Mutating a minibinder against a TFIIB-type zinc finger protein

The target, a TFIIB-type zinc finger domain-containing protein from uncultured Nostoc sp.: MNLEAVENEGNRPGKPSTFACPDCGGTLWELEEGNLLRFRCRTGHAYSAESLLATQSDAIEDALWIASRVLEEKASLSHCLASRMEARNLSLAAQRLKEEAHSALERSAIIREVLLKNYANTGVD

The starting binder, 65 residues long: SLEERIRRIAREEMEENGLSEKEIEEKIEVLIDVYEVLVAKGYSDAQIMDIIQELIKIFIRQAKQ

The two are predicted to dock like this:
């Protein structure tokens, strides 16, 4: 809804896009500069349509790798805690933690399948 | 809430594209896990929605293969 970004250049004000700025995370505004579609965030980061598409793909891949790794770490911790609960004869708590670990690994595996199938040729390490 | 919005959008789009109820429920839980991780890592709402919507598109594309 905020159209402030382009009012001082003599063009019609831009409109907010649904995209986040890869540099700062803020809303990108769509701008038409003649026949060219451009995007700009509030802090001034600017993209062509082509550069935005490439940067978005990289950012999405990075975020999915982060999510997958965090889920695996949570599963590892849940498994460790389950072992401690078993040692204390807290069997119901241990079982719940084992189930949480298994569930987290299943969902991480779904994310990793997405990454391998859709982003494999961009490197995984 | 953003979580409720994610659940609604994901269900609507996956149902519209013919995914089974079991698959929809499974994929929604993945989306919510991603959402929760990204919130904790400090991603903005706009960044999270970009990522979630792309994941939904990917899940739908995979189901049609």
């Amino acid at each position: 809804m905020n159209l402030e970004a382009v009012e001082n250049e003599g063009n019609r004000p831009g409109k907010p896009s649904t995209f986040a700025c890869p540099d700062c995370g803020g809303t990108l505004w769509e701008l038409e500069e003649g026949n060219l579609l451009r995007f700009r965030c509030r802090t001034g980061h600017a993209y062509s349509a082509e550069s935005l598409l490439a940067t978005q793909s990289d950012a999405i891949e990075d975020a999915l790798w982060i999510a997958s790794r965090v889920l695996e770490e949570k599963a590892s911790l849940s498994h460790c805690l389950a072992s401690r609960m078993e040692a204390r004869n807290l069997s119901l708590a241990a079982q719940r933690l084992k189930e949480e670990a298994h569930s987290a690994l299943e969902r991480s595996a779904i994310i990793r399948e997405v990454l391998l199938k859709n982003y494999a040729n961009t490197g995984v390490d | 809430s953003l979580e409720e919005r994610i659940r609604r959008i994901a269900r609507e789009e996956m149902e519209e594209n013919g995914l089974s109820e079991k698959e929809i429920e499974e994929k929604i839980e993945v989306l919510i896990d991603v959402y929760e991780v990204l919130v904790a890592k400090g991603y903005s709402d706009a960044q999270i929605m970009d990522i979630i919507q792309e994941l939904i598109k990917i899940f739908i594309r995979q189901a049609k293969q």

The binder's second and third helices cover a nonpolar patch on the target's helices that includes Ile60, Ala63, Leu64, Ala67, Ile110 and Val114. The third also reaches a target loop bearing Phe19, Ala20 and Gly25. All structures and binding outcomes here are computed; none is measured.

Each variant is built on the reference, the best design so far, beginning with the starting binder. Mutated residues belong to the binder, and the partners they touch belong to the target.

1. Problem: V30W/K41V alters helix 2, where Val30 rests against target Arg107, Ile110 and Ile111, and Lys41 against Ile66. Is this variant predicted to bind less or more avidly than the reference? Solution: Far less avidly. It has no reliable placement on the target. Tryptophan may be too large for the valine's space, but the two mutations cannot be judged separately.

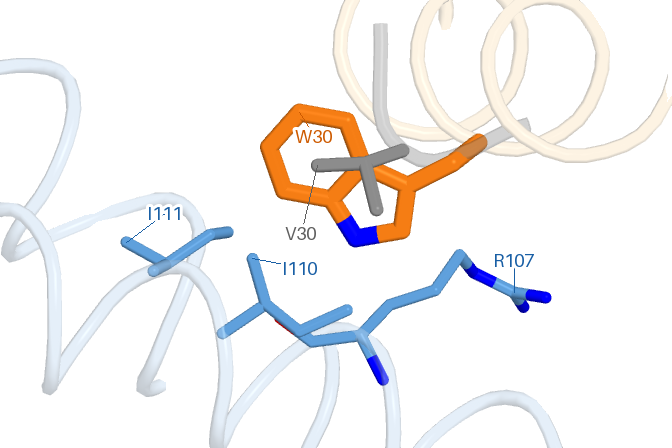
V30W beside target Arg107, Ile110 and Ile111, with the old side chain gray, the new one orange and target residues blue. Here and below, any dashes link polar atoms that lie close in one sampled model; some don't hold up in repeat predictions, and the text doesn't count them.

2. Problem: Gln65, at the binder's tail, has no lasting contact with the target. Would Q65D strengthen binding? Solution: No, predicted binding stays about the same, and the reference stands. Aspartate finds no steady partner either, which probably makes its charge unimportant.

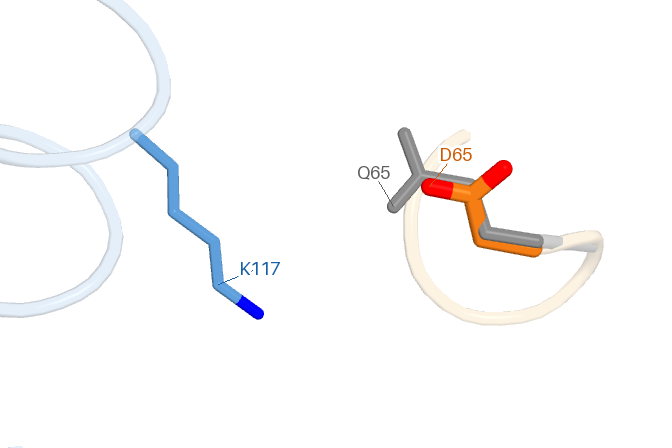
Q65D, shown with target Lys117.

3. Problem: V37A/Q47K changes Val37 in helix 2, which touches target Ala67 and Val70, and Gln47 in helix 3, which touches Ala20 and Gly25. Can it out-bind the reference? Solution: No, it is predicted to fall short. Ala37 keeps both partners, but Lys47 only grazes Ala59, and binder Ser44, Ala46 and Asp50 lose contacts with the target loop. A looser hold on that loop is a plausible cause, though neither mutation is tested alone.

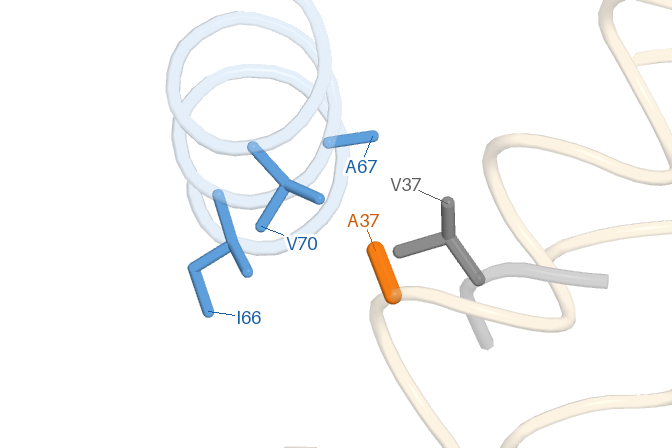
V37A, shown with target Ile66, Ala67 and Val70.

4. Problem: D33R/Q47F replaces the same Gln47 along with Asp33 in helix 2, which touches target Leu71 and forms a salt bridge with Arg107. Is it likely to hurt the interaction? Solution: Yes, the predicted harm is large, and no convincing complex emerges. Arg33 may repel target Arg107, although its effect cannot be separated from that of Phe47.

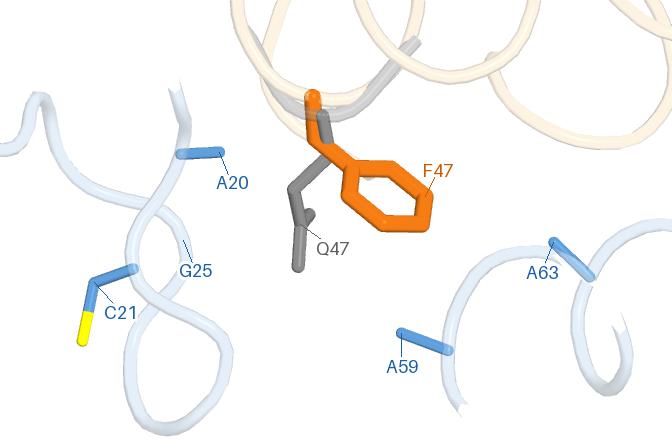
Q47F laid onto the earlier design's pose, with target Ala20, Cys21, Gly25, Ala59 and Ala63.

5. Problem: Ile51 in helix 3 lies against target Ile60 and Ala63. Does the I51L variant bind less or more avidly? Solution: Far more avidly in the prediction, and it becomes the reference. Leu51 meets Gln56, Ala59 and Ile60. Contacts shift along binder helix 2 as well: Val37 gains target Ala63 and Ile66, while Val34 loses Ile111. Leucine branches farther from the backbone than isoleucine and favors helices more, which may let the binder seat better without added bulk.

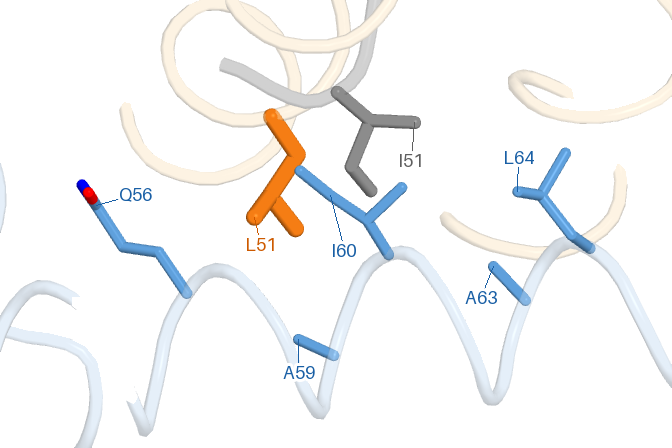
I51L among target Gln56, Ala59, Ile60, Ala63 and Leu64.

6. Problem: Asp50 in helix 3 touches target Phe19 and hydrogen-bonds to the backbone of Ala20. If the binder carried D50V, would binding get stronger? Solution: No, it is predicted to weaken greatly. Val50 merely brushes Ala20 and Ile60, and binder Lys41 loses a salt bridge with target Asp62. Valine's side chain cannot form hydrogen bonds, so an anchor to the loop is probably lost.

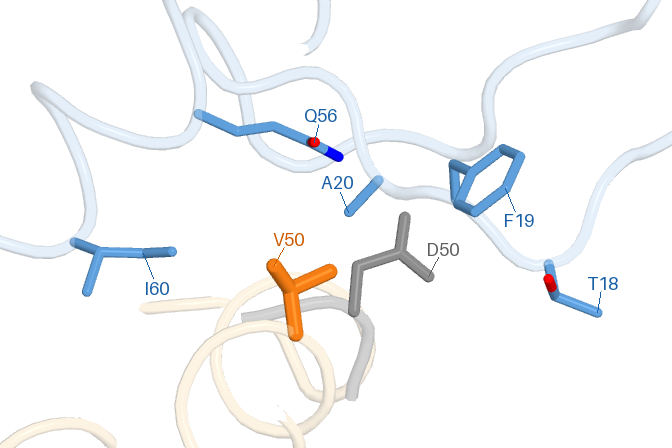
D50V, shown with target Thr18, Phe19, Ala20, Gln56 and Ile60.

7. Problem: Y43E/F59Y changes Tyr43, a loop residue that skims target Ala59, and Phe59 in helix 3, which leans on Ile110 and Val114. Can it out-bind the reference? Solution: No, it falls far short in the prediction, with no dependable bound arrangement. A hydroxyl against nonpolar side chains could be costly, as could trading the loop's aromatic ring for a charge.

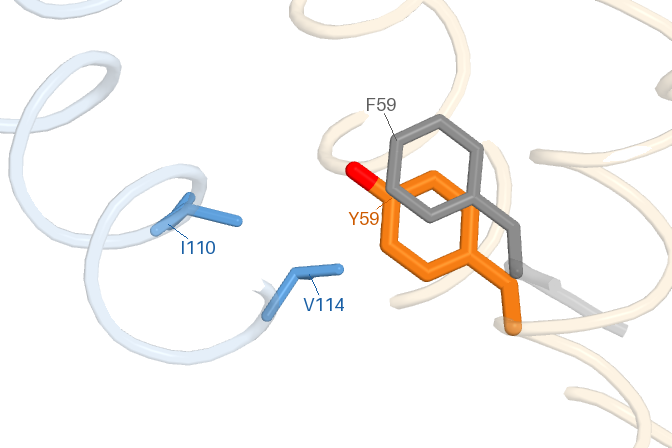
F59Y beside target Ile110 and Val114.

8. Problem: Val37 now sits against target Ala63, Ile66 and Ala67. Is V37F likely to hurt the interaction? Solution: Yes, predicted binding suffers badly, and the binder's position becomes uncertain. The helices probably approach too closely here to admit a phenyl ring.

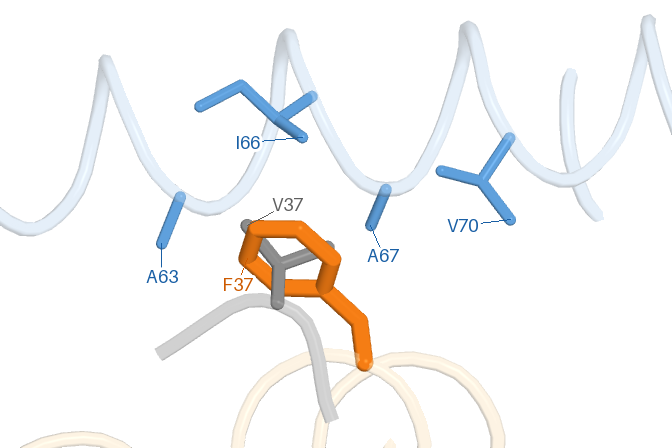
V37F facing target Ala63, Ile66, Ala67 and Val70.

9. Problem: D33V/D50Q replaces Asp33, which touches target Leu71 and pairs with Arg107, and Asp50, which holds Phe19 and the Ala20 backbone. Does it bind less or more avidly? Solution: More avidly, as modelled, and both mutations join the reference. Val33 gives up the salt bridge and nestles against Ala67 and Leu71. Gln50 keeps the backbone hydrogen bond and lies along Phe19 and Ala20. The gain could come from better nonpolar contact, glutamine's longer reach, or both.

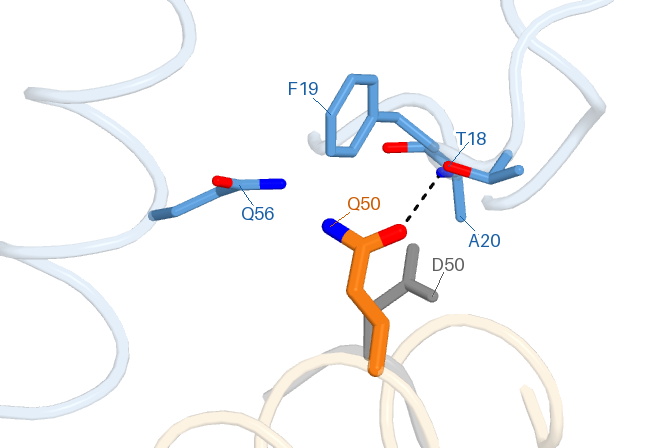
D50Q, shown with target Thr18, Phe19, Ala20 and Gln56.

10. Problem: Gln62, late in helix 3, lightly touches target Glu113, Val114, Lys117 and Asn118. Would Q62V strengthen binding? Solution: No, computed binding stays about the same, and the mutation is not kept. Val62 settles against Glu113, Val114 and Lys117, but binder Lys27 and Phe59 lose target Ile110, so gains and losses may cancel.

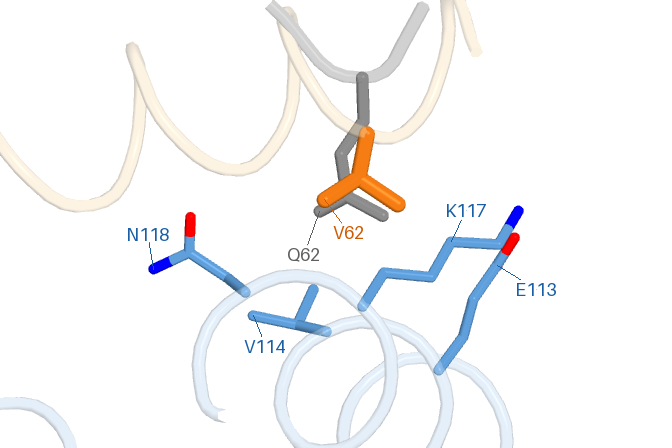
Q62V near target Glu113, Val114, Lys117 and Asn118.

11. Problem: Glu26 in helix 2 contacts target Ile110. Can the E26Y variant out-bind the reference? Solution: No, it is predicted to fall far short. Tyr26 keeps Ile110 and adds a hydrogen bond to Glu106, so the contacts do not explain the loss.

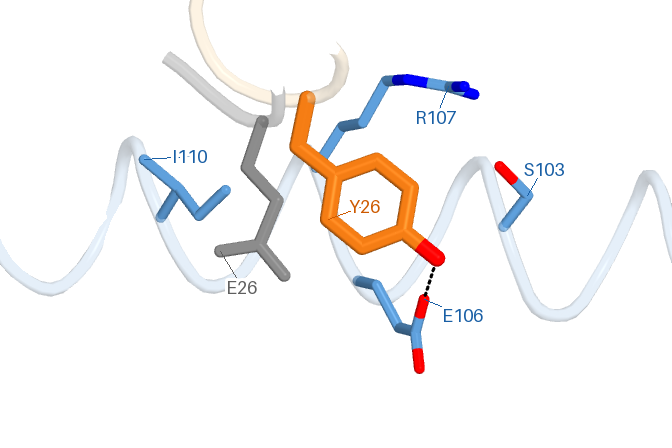
E26Y, shown with target Ser103, Glu106, Arg107 and Ile110.

12. Problem: Glu25 in helix 2 has no steady partner on the target. Is E25D likely to hurt? Solution: No, the predicted interaction is much the same, and the reference stays. Asp25 keeps the charge and also remains off the interface, which probably explains the tie.

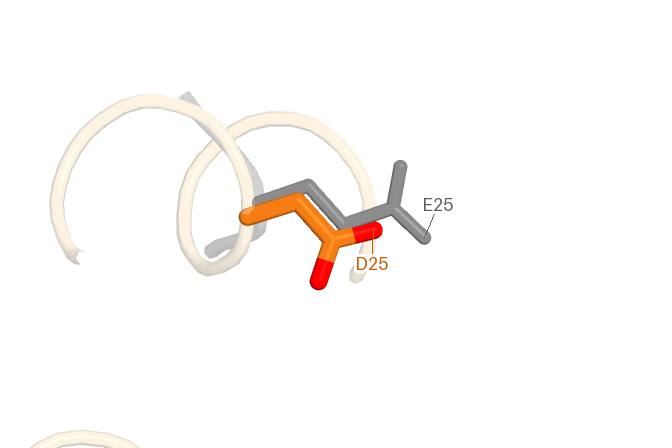
E25D, with no target residue near enough to draw.

13. Problem: Leu55 in helix 3 presses against target Leu64. Does the L55W variant bind less or more avidly? Solution: Far less avidly, by prediction. No trustworthy complex forms, suggesting that the large indole ring does not fit where leucine does.

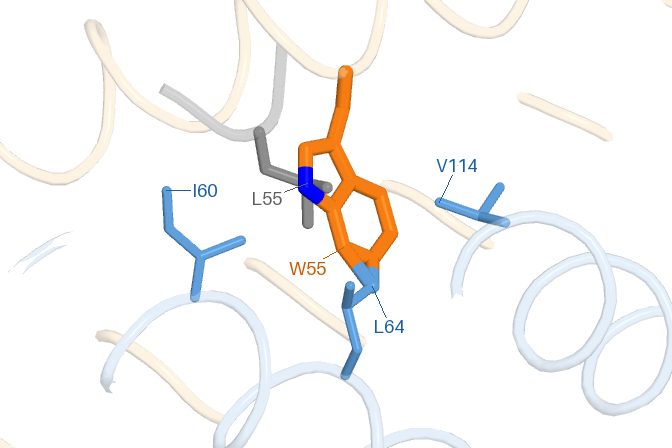
L55W among target Ile60, Leu64 and Val114.

14. Problem: L31A/Q62V changes Leu31 in helix 2, which lacks a steady target contact, and Gln62, which skims target Glu113, Val114, Lys117 and Asn118. Would binding get stronger? Solution: No, it is expected to stay about level, and neither mutation is kept. Ala31 remains off the interface, while Val62 meets Glu113 and Lys117. Binder Ile58 gains target Asn118, but Lys27 and Phe59 again lose Ile110. Since Q62V alone also ties, shortening Leu31 seems to matter little.

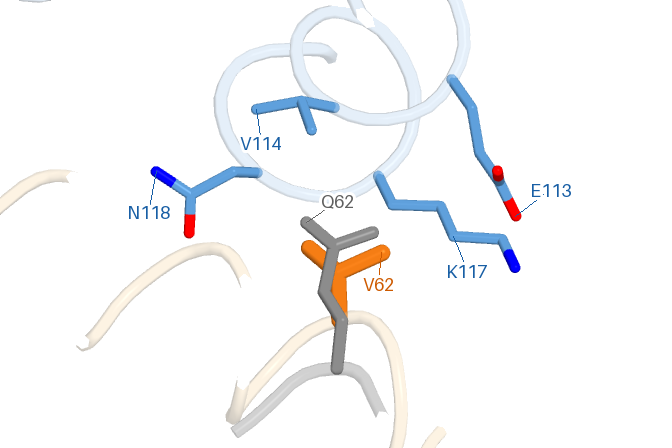
Q62V in the double variant, with target Glu113, Val114, Lys117 and Asn118.

15. Problem: E26V puts a small nonpolar residue where Glu26 meets target Ile110. Can it out-bind the reference? Solution: No, the prediction is roughly a tie, and Glu26 stays. Val26 touches Glu106 and Ile110, while binder Ile58 gains target Val114 and Lys27 loses Ile110. The charge at position 26 appears dispensable, so its removal is unlikely to explain the E26Y result.

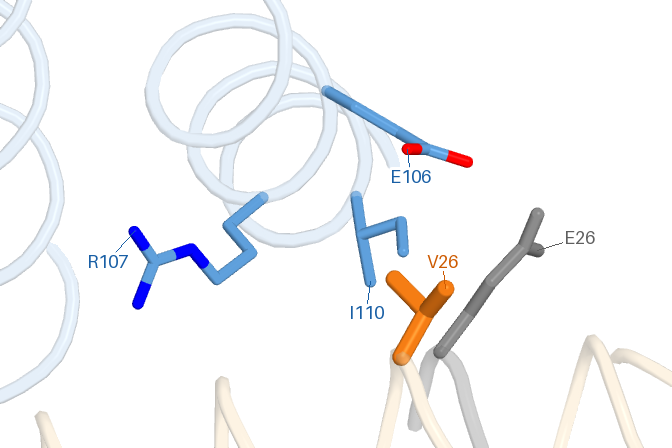
E26V beside target Glu106, Arg107 and Ile110.

16. Problem: Lys41 in helix 2 forms a salt bridge with target Asp62. Is K41Y likely to hurt the interaction? Solution: Yes, severely, according to the prediction. Tyr41 lies against Ile66 and Val70 instead, and binder Val33, Val37 and Gln47 lose contacts with target Ala67, Ala63 and Cys21, respectively. The ring seems a poor exchange for the charge pair and may unsettle the surrounding fit.

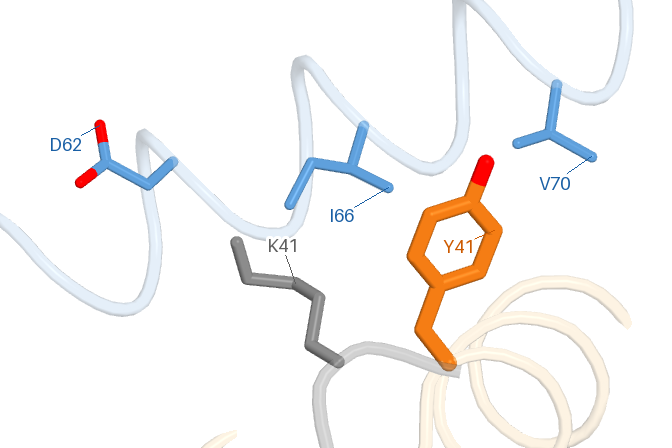
K41Y, shown with target Asp62, Ile66 and Val70.

17. Problem: Gln50 lies along target Phe19 and Ala20 and hydrogen-bonds to the Ala20 backbone. Does the Q50V variant bind less or more avidly? Solution: Less avidly, as computed. Val50 makes only glancing contact with Ala20 and Gln56. Valine thus trails both aspartate and glutamine, supporting the inference that the hydrogen bond matters.

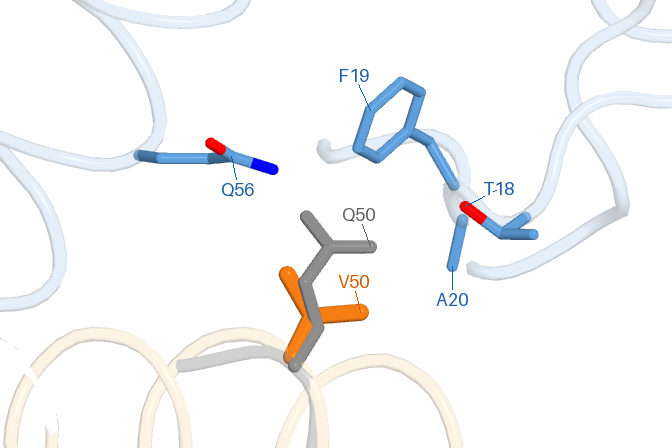
Q50V, shown with target Thr18, Phe19, Ala20 and Gln56.

18. Problem: Gln47 touches target Gly25 and hydrogen-bonds to the backbone of Cys21 and Pro22. If the binder carried Q47Y, would binding get stronger? Solution: Yes, it is predicted to strengthen, and this variant becomes the reference. Tyr47 rests on Ala20 and Pro22, while binder Gln50 trades some contact with Ala20 for a hydrogen bond to target Gln56. Aromatic rings pair well with proline, which may outweigh the lost backbone bonds. This also hints that a ring at 47 is not the main trouble in D33R/Q47F.

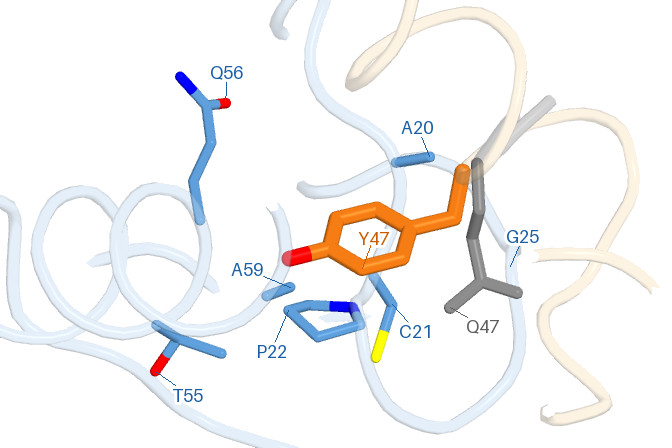
Q47Y near target Ala20, Cys21, Pro22, Gly25 and Gln56.

19. Problem: L55K places a charged side chain where Leu55 meets target Leu64. Can it out-bind the reference? Solution: No, its predicted binding falls far short. Lys55 touches Ile60 and hydrogen-bonds to Asn118, while binder Glu29 and Val30 lose target Arg107. The new bond probably cannot repay the cost of bringing a charge into a nonpolar patch.

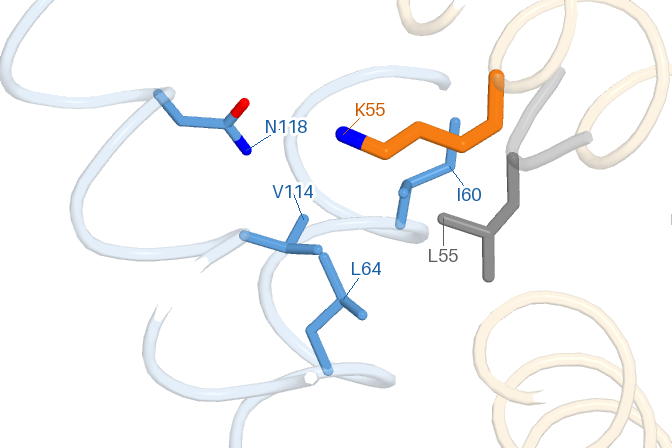
L55K among target Ile60, Leu64, Val114 and Asn118.

The best design carries D33V/Q47Y/D50Q/I51L, has a confidently modelled interface and is predicted to bind far better than the start: SLEERIRRIAREEMEENGLSEKEIEEKIEVLIVVYEVLVAKGYSDAYIMQLIQELIKIFIRQAKQ

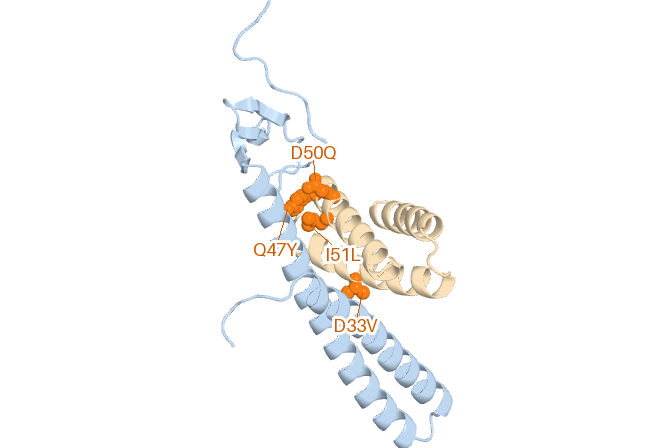
The final complex, with the target pale blue, the binder pale orange and side chains that differ from the start as orange spheres.

The predictions favor a binder with a nonpolar center of modestly sized side chains. On helix 2, Val30 meets target Ile110 and Ile111, while Val33, Val37 and Leu38 cover the face running from Ala63 to Leu71. On helix 3, Leu51 fits against target Gln56, Ala59 and Ile60 and does far better than isoleucine, Leu55 covers Leu64, and Phe59 covers Ile110 and Val114.

Around that center, they favor lysine at 41 to pair with target Asp62, tyrosine at 47 against Pro22, and a hydrogen-bonding residue such as glutamine at 50 for the Ala20 backbone. They disfavor large rings at 26, 37, 41 and 55, and possibly at 30, along with lysine at 55 and valine at 50. The mutations tried at binder positions 25, 31, 62 and 65 make little predicted difference.